# Replacements in a nanobody against a NifU family protein

The target is a NifU family protein from Actinomycetota, possibly a single domain of it.

Target sequence: MSGRRQPDIESVVSALHPFSSGLEADGYTLQVGLADGEGLCVEIVAGPEACEDCLIPKEMFTQMIVSTLDSKGLAFERVTLVYPNDRN

Starting nanobody, numbered sequentially along the chain: QVQLVESGGGSVQAGGSLRLSCAASGNTSSIFAMGWFRQGPGKEREGVASILVRYDYTYYTDSVKGRFTISQDNAKNTIYLQMNSLKPEDTAMYFCAGGILRGGDPLSPESYDYWGRGTQVTVSS

Computed backbone of the complex, before any changes:
């Protein structure tokens, strides 16, 4: 769409604040970064007291993130959610 | 144990409004999601609206979007359902549910562990 602008990181962090607050209660930190090709990467980082059983399924949380960003006019073409145990 | 107590049901004419409340007591730290379900005569219990209380994230069944609003007061361990523009087809026993969800569908009764006794909502034409 012509006229669309890529959202800045501060706007994304603000829009996802309810999610980051809920995650912090379970010992997780939500981090965001821009990815190649106008994508957004959202990484969930486990702290030393993180509750492993407290994370909702990645697919569900991804849909929650996408819907929230869309509702605030912060849409990305691709959103990737990374959980602490996705590697190795 | 968790106890859920609904209130606010009643009779109203079509187009009217009602506000339901559900107070949770007991070991409420085991509640990750709460929701409203309804069951009409001869029908199965269906999800109406639910909220992931830790994330303040809501779900609605299509037939109530734009008319019903779920909300919470964390200090009181209470959720609310504001029902506006009520229709006769909204007539049902409304139940409050709570649970840990464990990746289940937030609008599916099978995803919830605790249930209230229900409050009747009757909408006359």
């Amino acid at each position: 769409m012509s006229g669309r602008r890529q959202p800045d990181i501060e706007s994304v962090v603000s829009a996802l604040h309810p999610f980051s607050s809920g995650l912090e209660a379970d010992g997780y930190t939500l981090q965001v970064g821009l990815a190649d090709g106008e994508g957004l990467c959202v990484e969930i980082v486990a702290g030393p007291e993180a509750c492993e059983d407290c994370l909702i399924p990645k697919e569900m949380f991804t849909q929650m993130i996408v819907s929230t960003l869309d509702s605030k006019g912060l849409a990305f073409e691709r959103v990737t959610l990374v959980y602490p145990n996705d590697r190795n | 144990q968790v106890q859920l107590v609904e209130s606010g049901g009643g009779s109203v004419q079509a187009g009217g409004s009602l506000r339901l409340s559900c107070a949770a007591s007991g070991n409420t730290s085991s509640i990750f999601a709460m929701g409203w379900f309804r069951q009409g005569p001869g029908k199965e219990r269906e999800g109406v609206a639910s909220i992931l209380v830790r994330y303040d994230y809501t779900y609605y069944t299509d037939s109530v979007k734009g008319r019903f609003t779920i909300s919470q007061d964390n200090a009181k361990n209470t959720i609310y359902l504001q029902m506006n523009s009520l229709k006769p087809e909204d007539t049902a026993m409304y139940f409050c549910a709570g649970g840990i969800l464990r990746g289940g569908d937030p609008l599916s009764p099978e995803s919830y562990d605790y249930w209230g006794r229900g409050t009747q909502v009757t909408v006359s034409s």

All structures and binding effects here, however plausible, are computed rather than measured.

## F to L at position 32, L to S at 52, R to K at 54

In the starting nanobody, our first baseline, F32 in CDR1 rests on target I56. In CDR2, L52 touches target M60 and M64, while R54 lies against target G22 and forms a salt bridge with target D26.

Predicted binding is weaker, and the mutant cannot be placed reliably on the target. Smaller side chains at 32 and 52 may cover the hydrophobic surface less well, but the three effects cannot be separated.

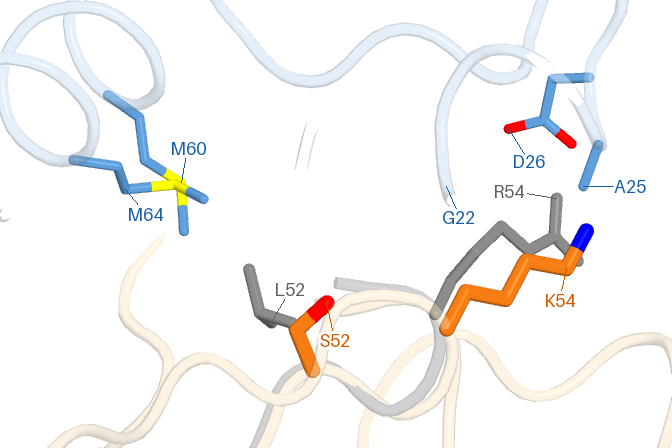
R to K at 54 and L to S at 52, overlaid on the baseline pose, with old side chains gray, new ones orange and target residues, including D26, M60 and M64, blue. Only one of the repeated predictions is pictured each time, with dashes for its possible hydrogen bonds; the text goes by what most predictions agree on, which may be fewer bonds.

## L to I at position 52, Y to I at 57

Binder L52 sits on target M60 and M64, and binder Y57, also in CDR2, meets target F19 and M64.

With two isoleucines, predicted binding weakens and the pose is uncertain. Isoleucine is hydrophobic but branches close to the backbone, so shape may matter here as well as greasiness.

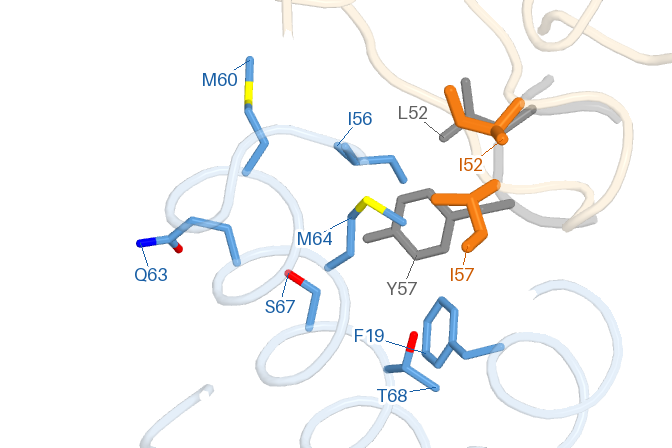
Y to I at 57 and L to I at 52, near target F19, M60 and M64.

## L to A at position 52

This replacement trims the binder leucine that touches target M60 and M64 to a methyl group.

Predicted binding is weaker, with no dependable pose. The loss belongs to position 52 alone, probably because alanine cannot reach the methionines.

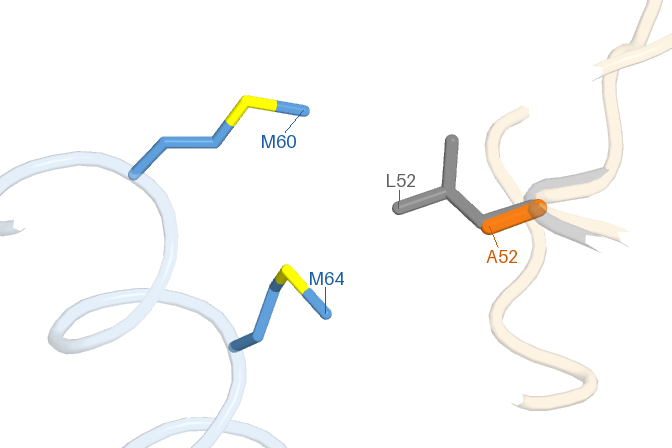
L to A at 52, overlaid on the baseline pose beside target M60 and M64.

## L to F at position 52, Y to R at 57

Binder L52 and Y57 share target M64. One becomes larger and the other charged.

The mutant is predicted to bind more weakly, and its placement is unresolved. Phenylalanine may crowd the methionines, or arginine may be ill suited to the nonpolar surface around target F19.

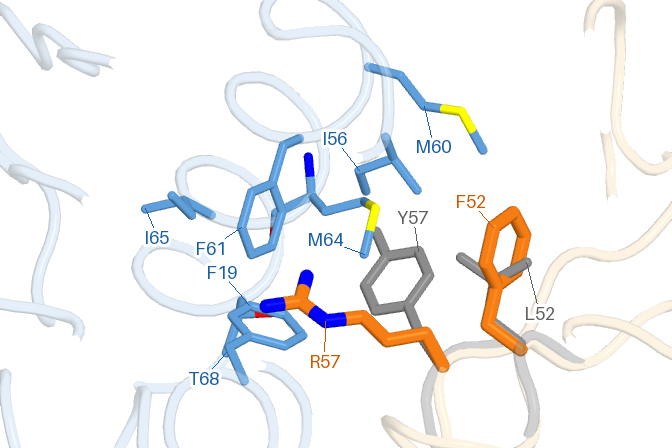
Y to R at 57 and L to F at 52, overlaid on the baseline pose near target F19, M60 and M64.

## A to E at position 33, P to R at 106, P to Q at 109

Binder P106 in CDR3 leans on target M60. Neither A33 in CDR1 nor P109 in CDR3 has a steady target partner.

Predicted binding is much stronger, and this mutant becomes the baseline. R106 still touches target M60, while E33 and Q109 make no lasting contact. The changes appear elsewhere: binder R102 gains a salt bridge to target D26, binder F32 and Y55 reach target M60 and F61 respectively, and binder Y59 loses its packing against M60. The loops may have settled differently, though no single replacement can be credited.

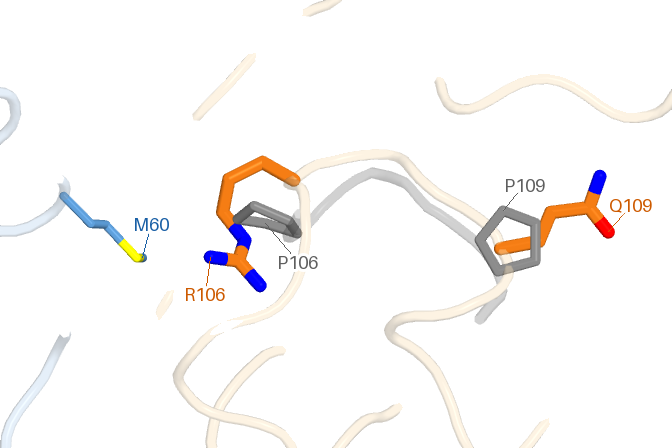
P to R at 106 and P to Q at 109, with target M60.

## Y to F at position 55, R to E at 106

Binder Y55 in CDR2 lies among target F19, G22, I56, F61 and M64, and binder R106 touches target M60.

Predicted binding is much weaker, and no reliable pose emerges. The missing tyrosine hydroxyl, the charge reversal or both could be responsible.

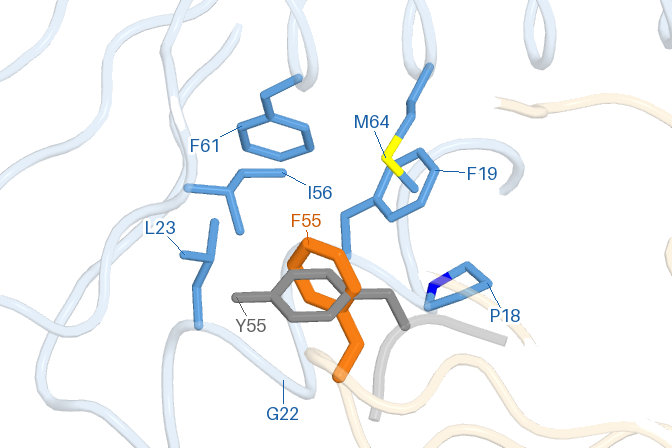
Y to F at 55, among target F19, G22, I56, F61 and M64.

## T to A at position 58

Binder T58 in CDR2 has no steady contact with the target.

Alanine gives stronger predicted binding and is carried forward. It has no target partner either, although binder R54 gains packing against target G22 and A25 and binder F32 leaves target M60. The effect is presumably indirect, perhaps a small adjustment of CDR2.

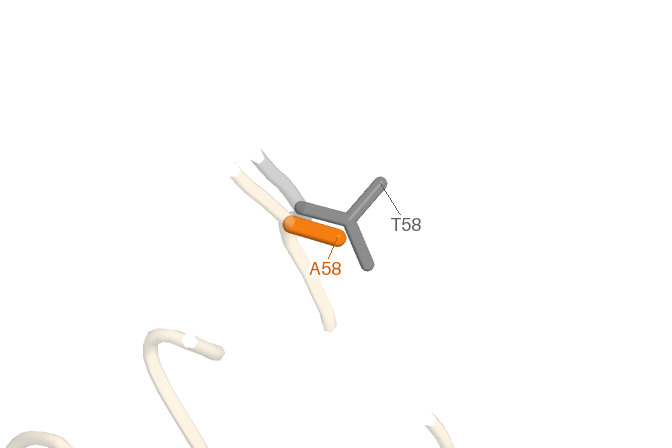
T to A at 58, with no target residue near enough to draw.

## F to Y at position 32, D to W at 56

Binder F32 rests on target I56, while D56 in CDR2 only grazes target P18.

This pair makes predicted binding much weaker. Y32 hydrogen bonds to target D26 and touches target C54, and W56 finds no steady partner. Meanwhile, binder R102 loses its salt bridge to D26, and binder R54 its packing on target G22 and A25. The new hydroxyl may displace R102: a new hydrogen bond can cost more than it brings.

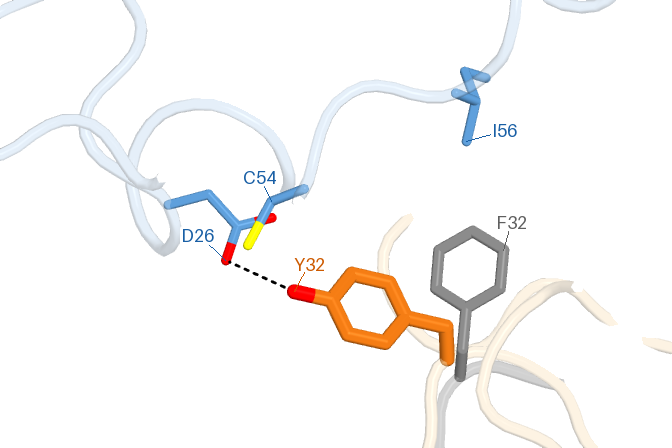
F to Y at 32, beside target D26, C54 and I56.

## D to S at position 56

Binder D56, in light contact with target P18, gives way to a small neutral residue.

Predicted binding is weaker. S56 still brushes P18, and binder F32 gains target M60, but binder Y55 loses target M64. Aspartate may help position its neighbor, since its own contact explains little.

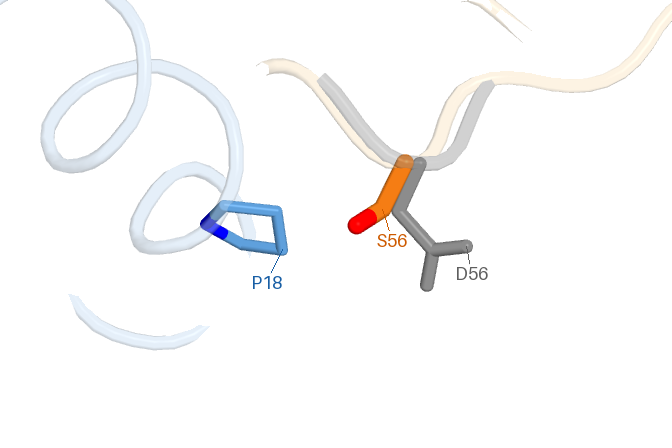
D to S at 56, next to target P18.

## F to M at position 32, Y to K at 55

Binder F32 and Y55 both touch target I56, and Y55 also covers target F19, G22 and M64.

The prediction is much weaker binding, without a trustworthy pose. Putting lysine's charge into a nonpolar patch is a likely cost, and losing the ring at 32 may add to it.

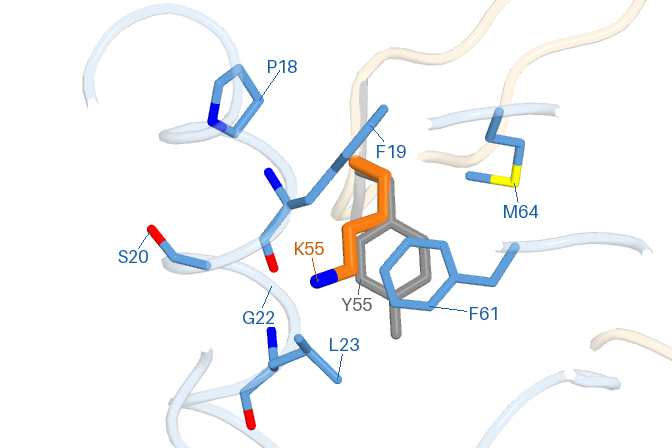
Y to K at 55, overlaid on the baseline pose near target F19, G22 and M64.

## L to R at position 101, R to L at 106

In the binder's CDR3, L101 has no steady partner and R106 lies against target M60.

Predicted binding is stronger, so both replacements join the baseline. L106 keeps the M60 contact, and R101 makes no regular one. Leucine may suit methionine better, or arginine may suit an exposed site, but the unchanged contacts do not explain the gain.

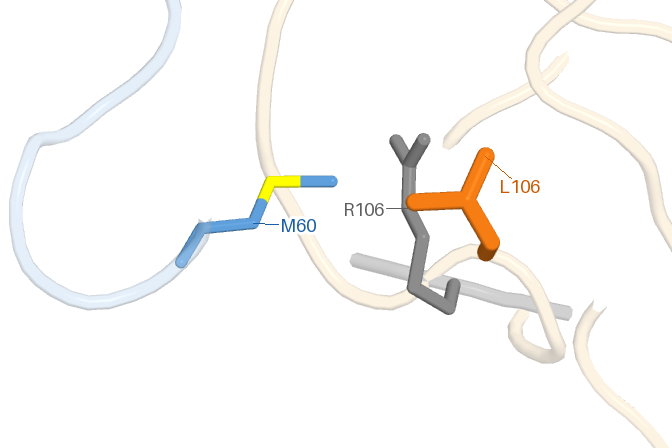
R to L at 106, beside target M60.

## Y to K at position 57, Y to D at 59

Binder Y57 touches target F19 and M64 and hydrogen bonds to target S67. Its CDR2 neighbor Y59 skims target M60 and M64.

Binding is predicted to be much weaker, and the pose is uncertain. Two charges are probably poor substitutes for aromatic rings against this hydrophobic surface.

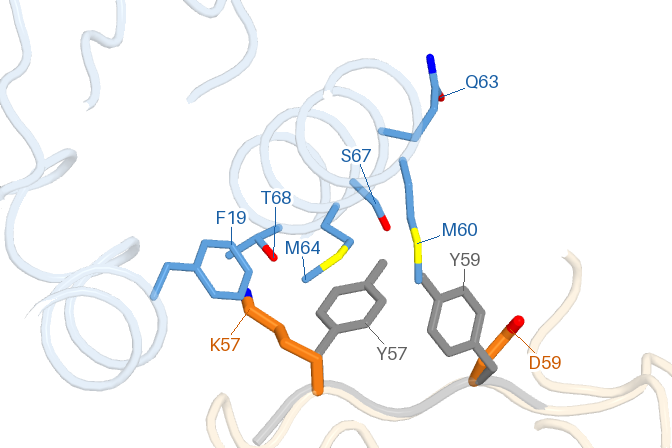
Y to K at 57 and Y to D at 59, overlaid on the baseline pose near target F19, M60, M64 and S67.

## R to L at position 54, L to P at 106

Binder R54 lies along target G22 and A25 and pairs with target D26. Binder L106, on target M60, returns to its original proline.

Predicted binding strengthens, and the mutant becomes the baseline. L54 touches target G22 and P106 keeps M60, while the salt bridge from 54 and the hydrogen bond from binder Y57 to target S67 disappear. With binder R102 already pairing with D26, a second arginine may be dispensable, although either replacement could supply the gain.

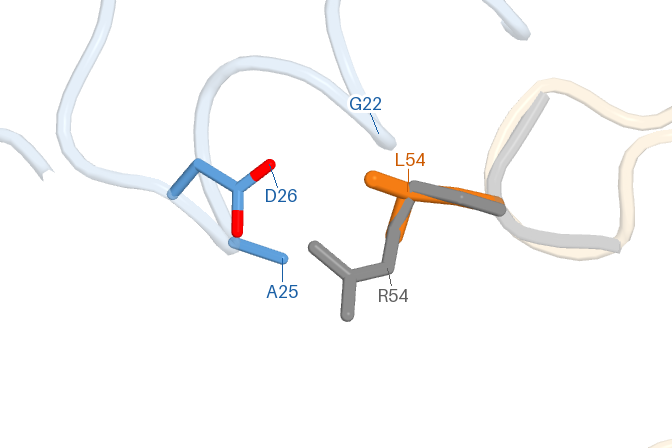
R to L at 54, beside target G22, A25 and D26.

## Y to F at position 59, R to T at 102, G to D at 103

Besides its salt bridge to target D26, binder R102 in CDR3 rests on target C54 and hydrogen bonds to its backbone. Binder Y59 grazes target M60 and M64, and binder G103 grazes target I56, P57 and M60.

Predicted binding is much weaker. F59 sits more firmly on the methionines, but T102 makes only glancing contacts and D103 just brushes target P57. Losing arginine's polar interactions is the likeliest cause, though it is not isolated.

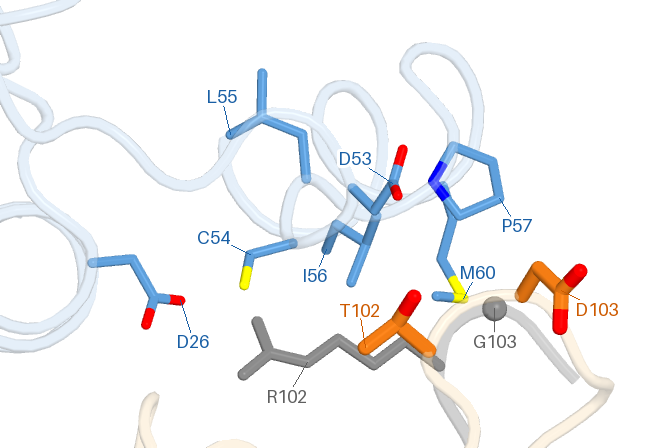
R to T at 102 and G to D at 103, near target D26, C54 and P57.

## Y to W at position 57, G to N at 103

Binder Y57 meets target F19 and M64, while binder G103 lightly touches target I56, P57 and M60.

Enlarging both gives much weaker predicted binding and no reliable placement. Tryptophan may be too bulky, or CDR3 may need glycine's backbone freedom.

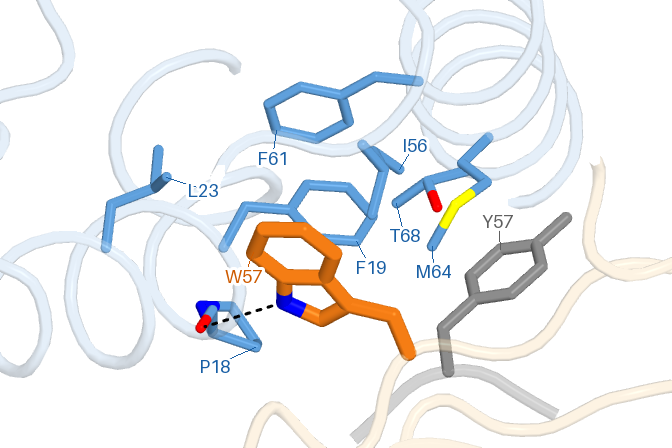
Y to W at 57, near target F19, F61 and M64.

## R to S at position 102, G to T at 103

Binder R102 links target D26 and C54, and the adjacent G103 skims target I56, P57 and M60.

The mutant's predicted binding is much weaker. S102 touches target I56 instead, and T103 has no steady contact. Binder L52 gains target M60, while binder L54 shifts from target G22 to A25. Short, neutral serine probably cannot replace the salt bridge, though the loss of glycine may also count.

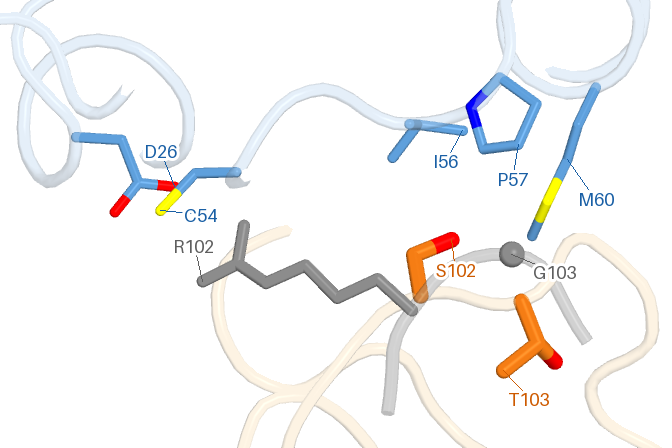
R to S at 102 and G to T at 103, near target D26, C54 and I56.

## Y to S at position 55, R to M at 102

Binder Y55 nestles among target F19, G22, L23, F61 and M64, while binder R102 holds target D26 and C54.

Much weaker binding is predicted, and the pose is unresolved. The mutant plausibly gives up its main hydrophobic and polar anchors together.

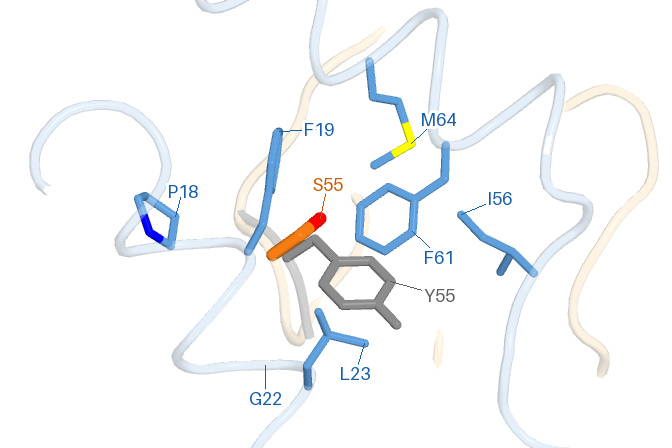
Y to S at 55, overlaid on the baseline pose near target F19, L23, F61 and M64.

## L to G at position 54

Binder L54 covers target G22, a helix residue with no side chain.

This single replacement makes predicted binding much weaker and leaves no dependable pose. Glycine probably leaves that spot uncovered, and it may also loosen the loop that carries binder Y55.

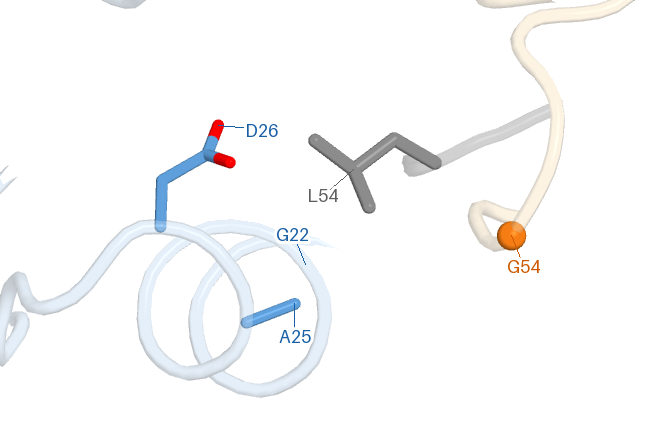
L to G at 54, overlaid on the baseline pose beside target G22, A25 and D26.

## F to A at position 32, Y to W at 55

Binder F32, on target I56, shrinks, while binder Y55, among target F19, G22, L23, F61 and M64, grows.

Predicted binding is much weaker, and the complex cannot be modelled with confidence. Alanine may fall short of I56, and tryptophan may overfill the tyrosine's site.

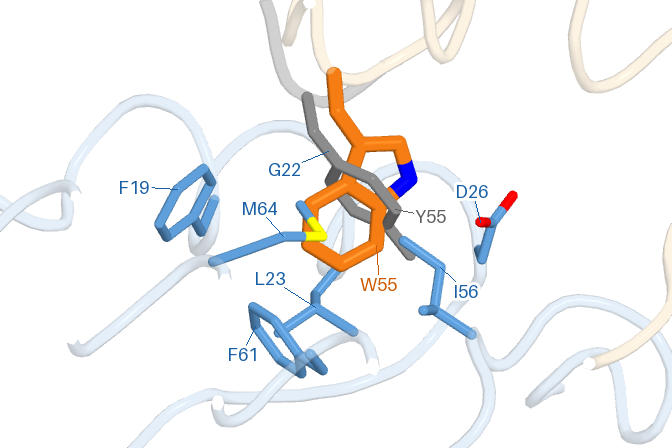
Y to W at 55, among target F19, L23, I56, F61 and M64.

## What this target wants from a binder

The best design overall is the baseline reached with R to L at position 54 and the return of P106. It also carries A to E at 33, T to A at 58, L to R at 101 and P to Q at 109. Its predicted binding is much stronger than the starting nanobody's, and its interface is modelled with confidence.

Final sequence: QVQLVESGGGSVQAGGSLRLSCAASGNTSSIFEMGWFRQGPGKEREGVASILVLYDYAYYTDSVKGRFTISQDNAKNTIYLQMNSLKPEDTAMYFCAGGIRRGGDPLSQESYDYWGRGTQVTVSS

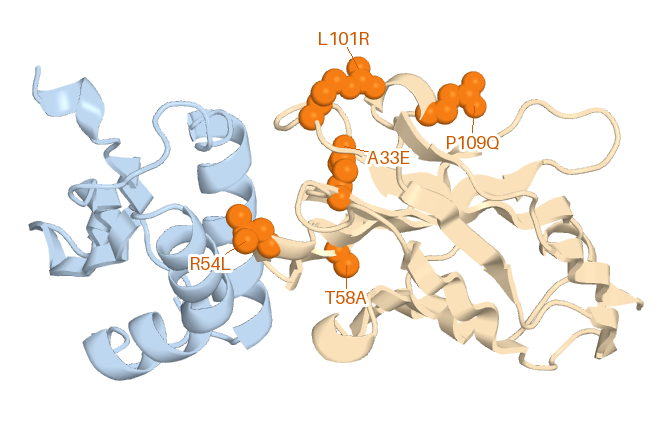
The final complex, with the target pale blue, the binder pale orange and side chains that differ from the start as orange spheres.

The predictions favor a closely fitted hydrophobic surface against the target's helices. At its center, binder Y55 contacts target F19, G22, L23, F61 and M64, and binder Y57 shares F19 and M64. Around them, binder F32, L52, L54 and P106 cover target I56, M64, G22 and M60 respectively. They also favor one long, positive side chain, binder R102, reaching target D26 and the backbone of C54.

Position 106 is more permissive, with proline, arginine and leucine all appearing in improved mutants. Residues with little or no contact matter too, as the predictions prefer alanine to threonine at 58 and aspartate to serine at 56.

The clearest changes to avoid are cutting binder L52 to alanine or L54 to glycine. Every mutant that alters binder F32, Y55, Y57, R102 or G103 also has weaker predicted binding, although none changes one of them alone. The predictions therefore favor keeping those three rings, the arginine and its neighboring glycine, and keeping new charges off the hydrophobic center.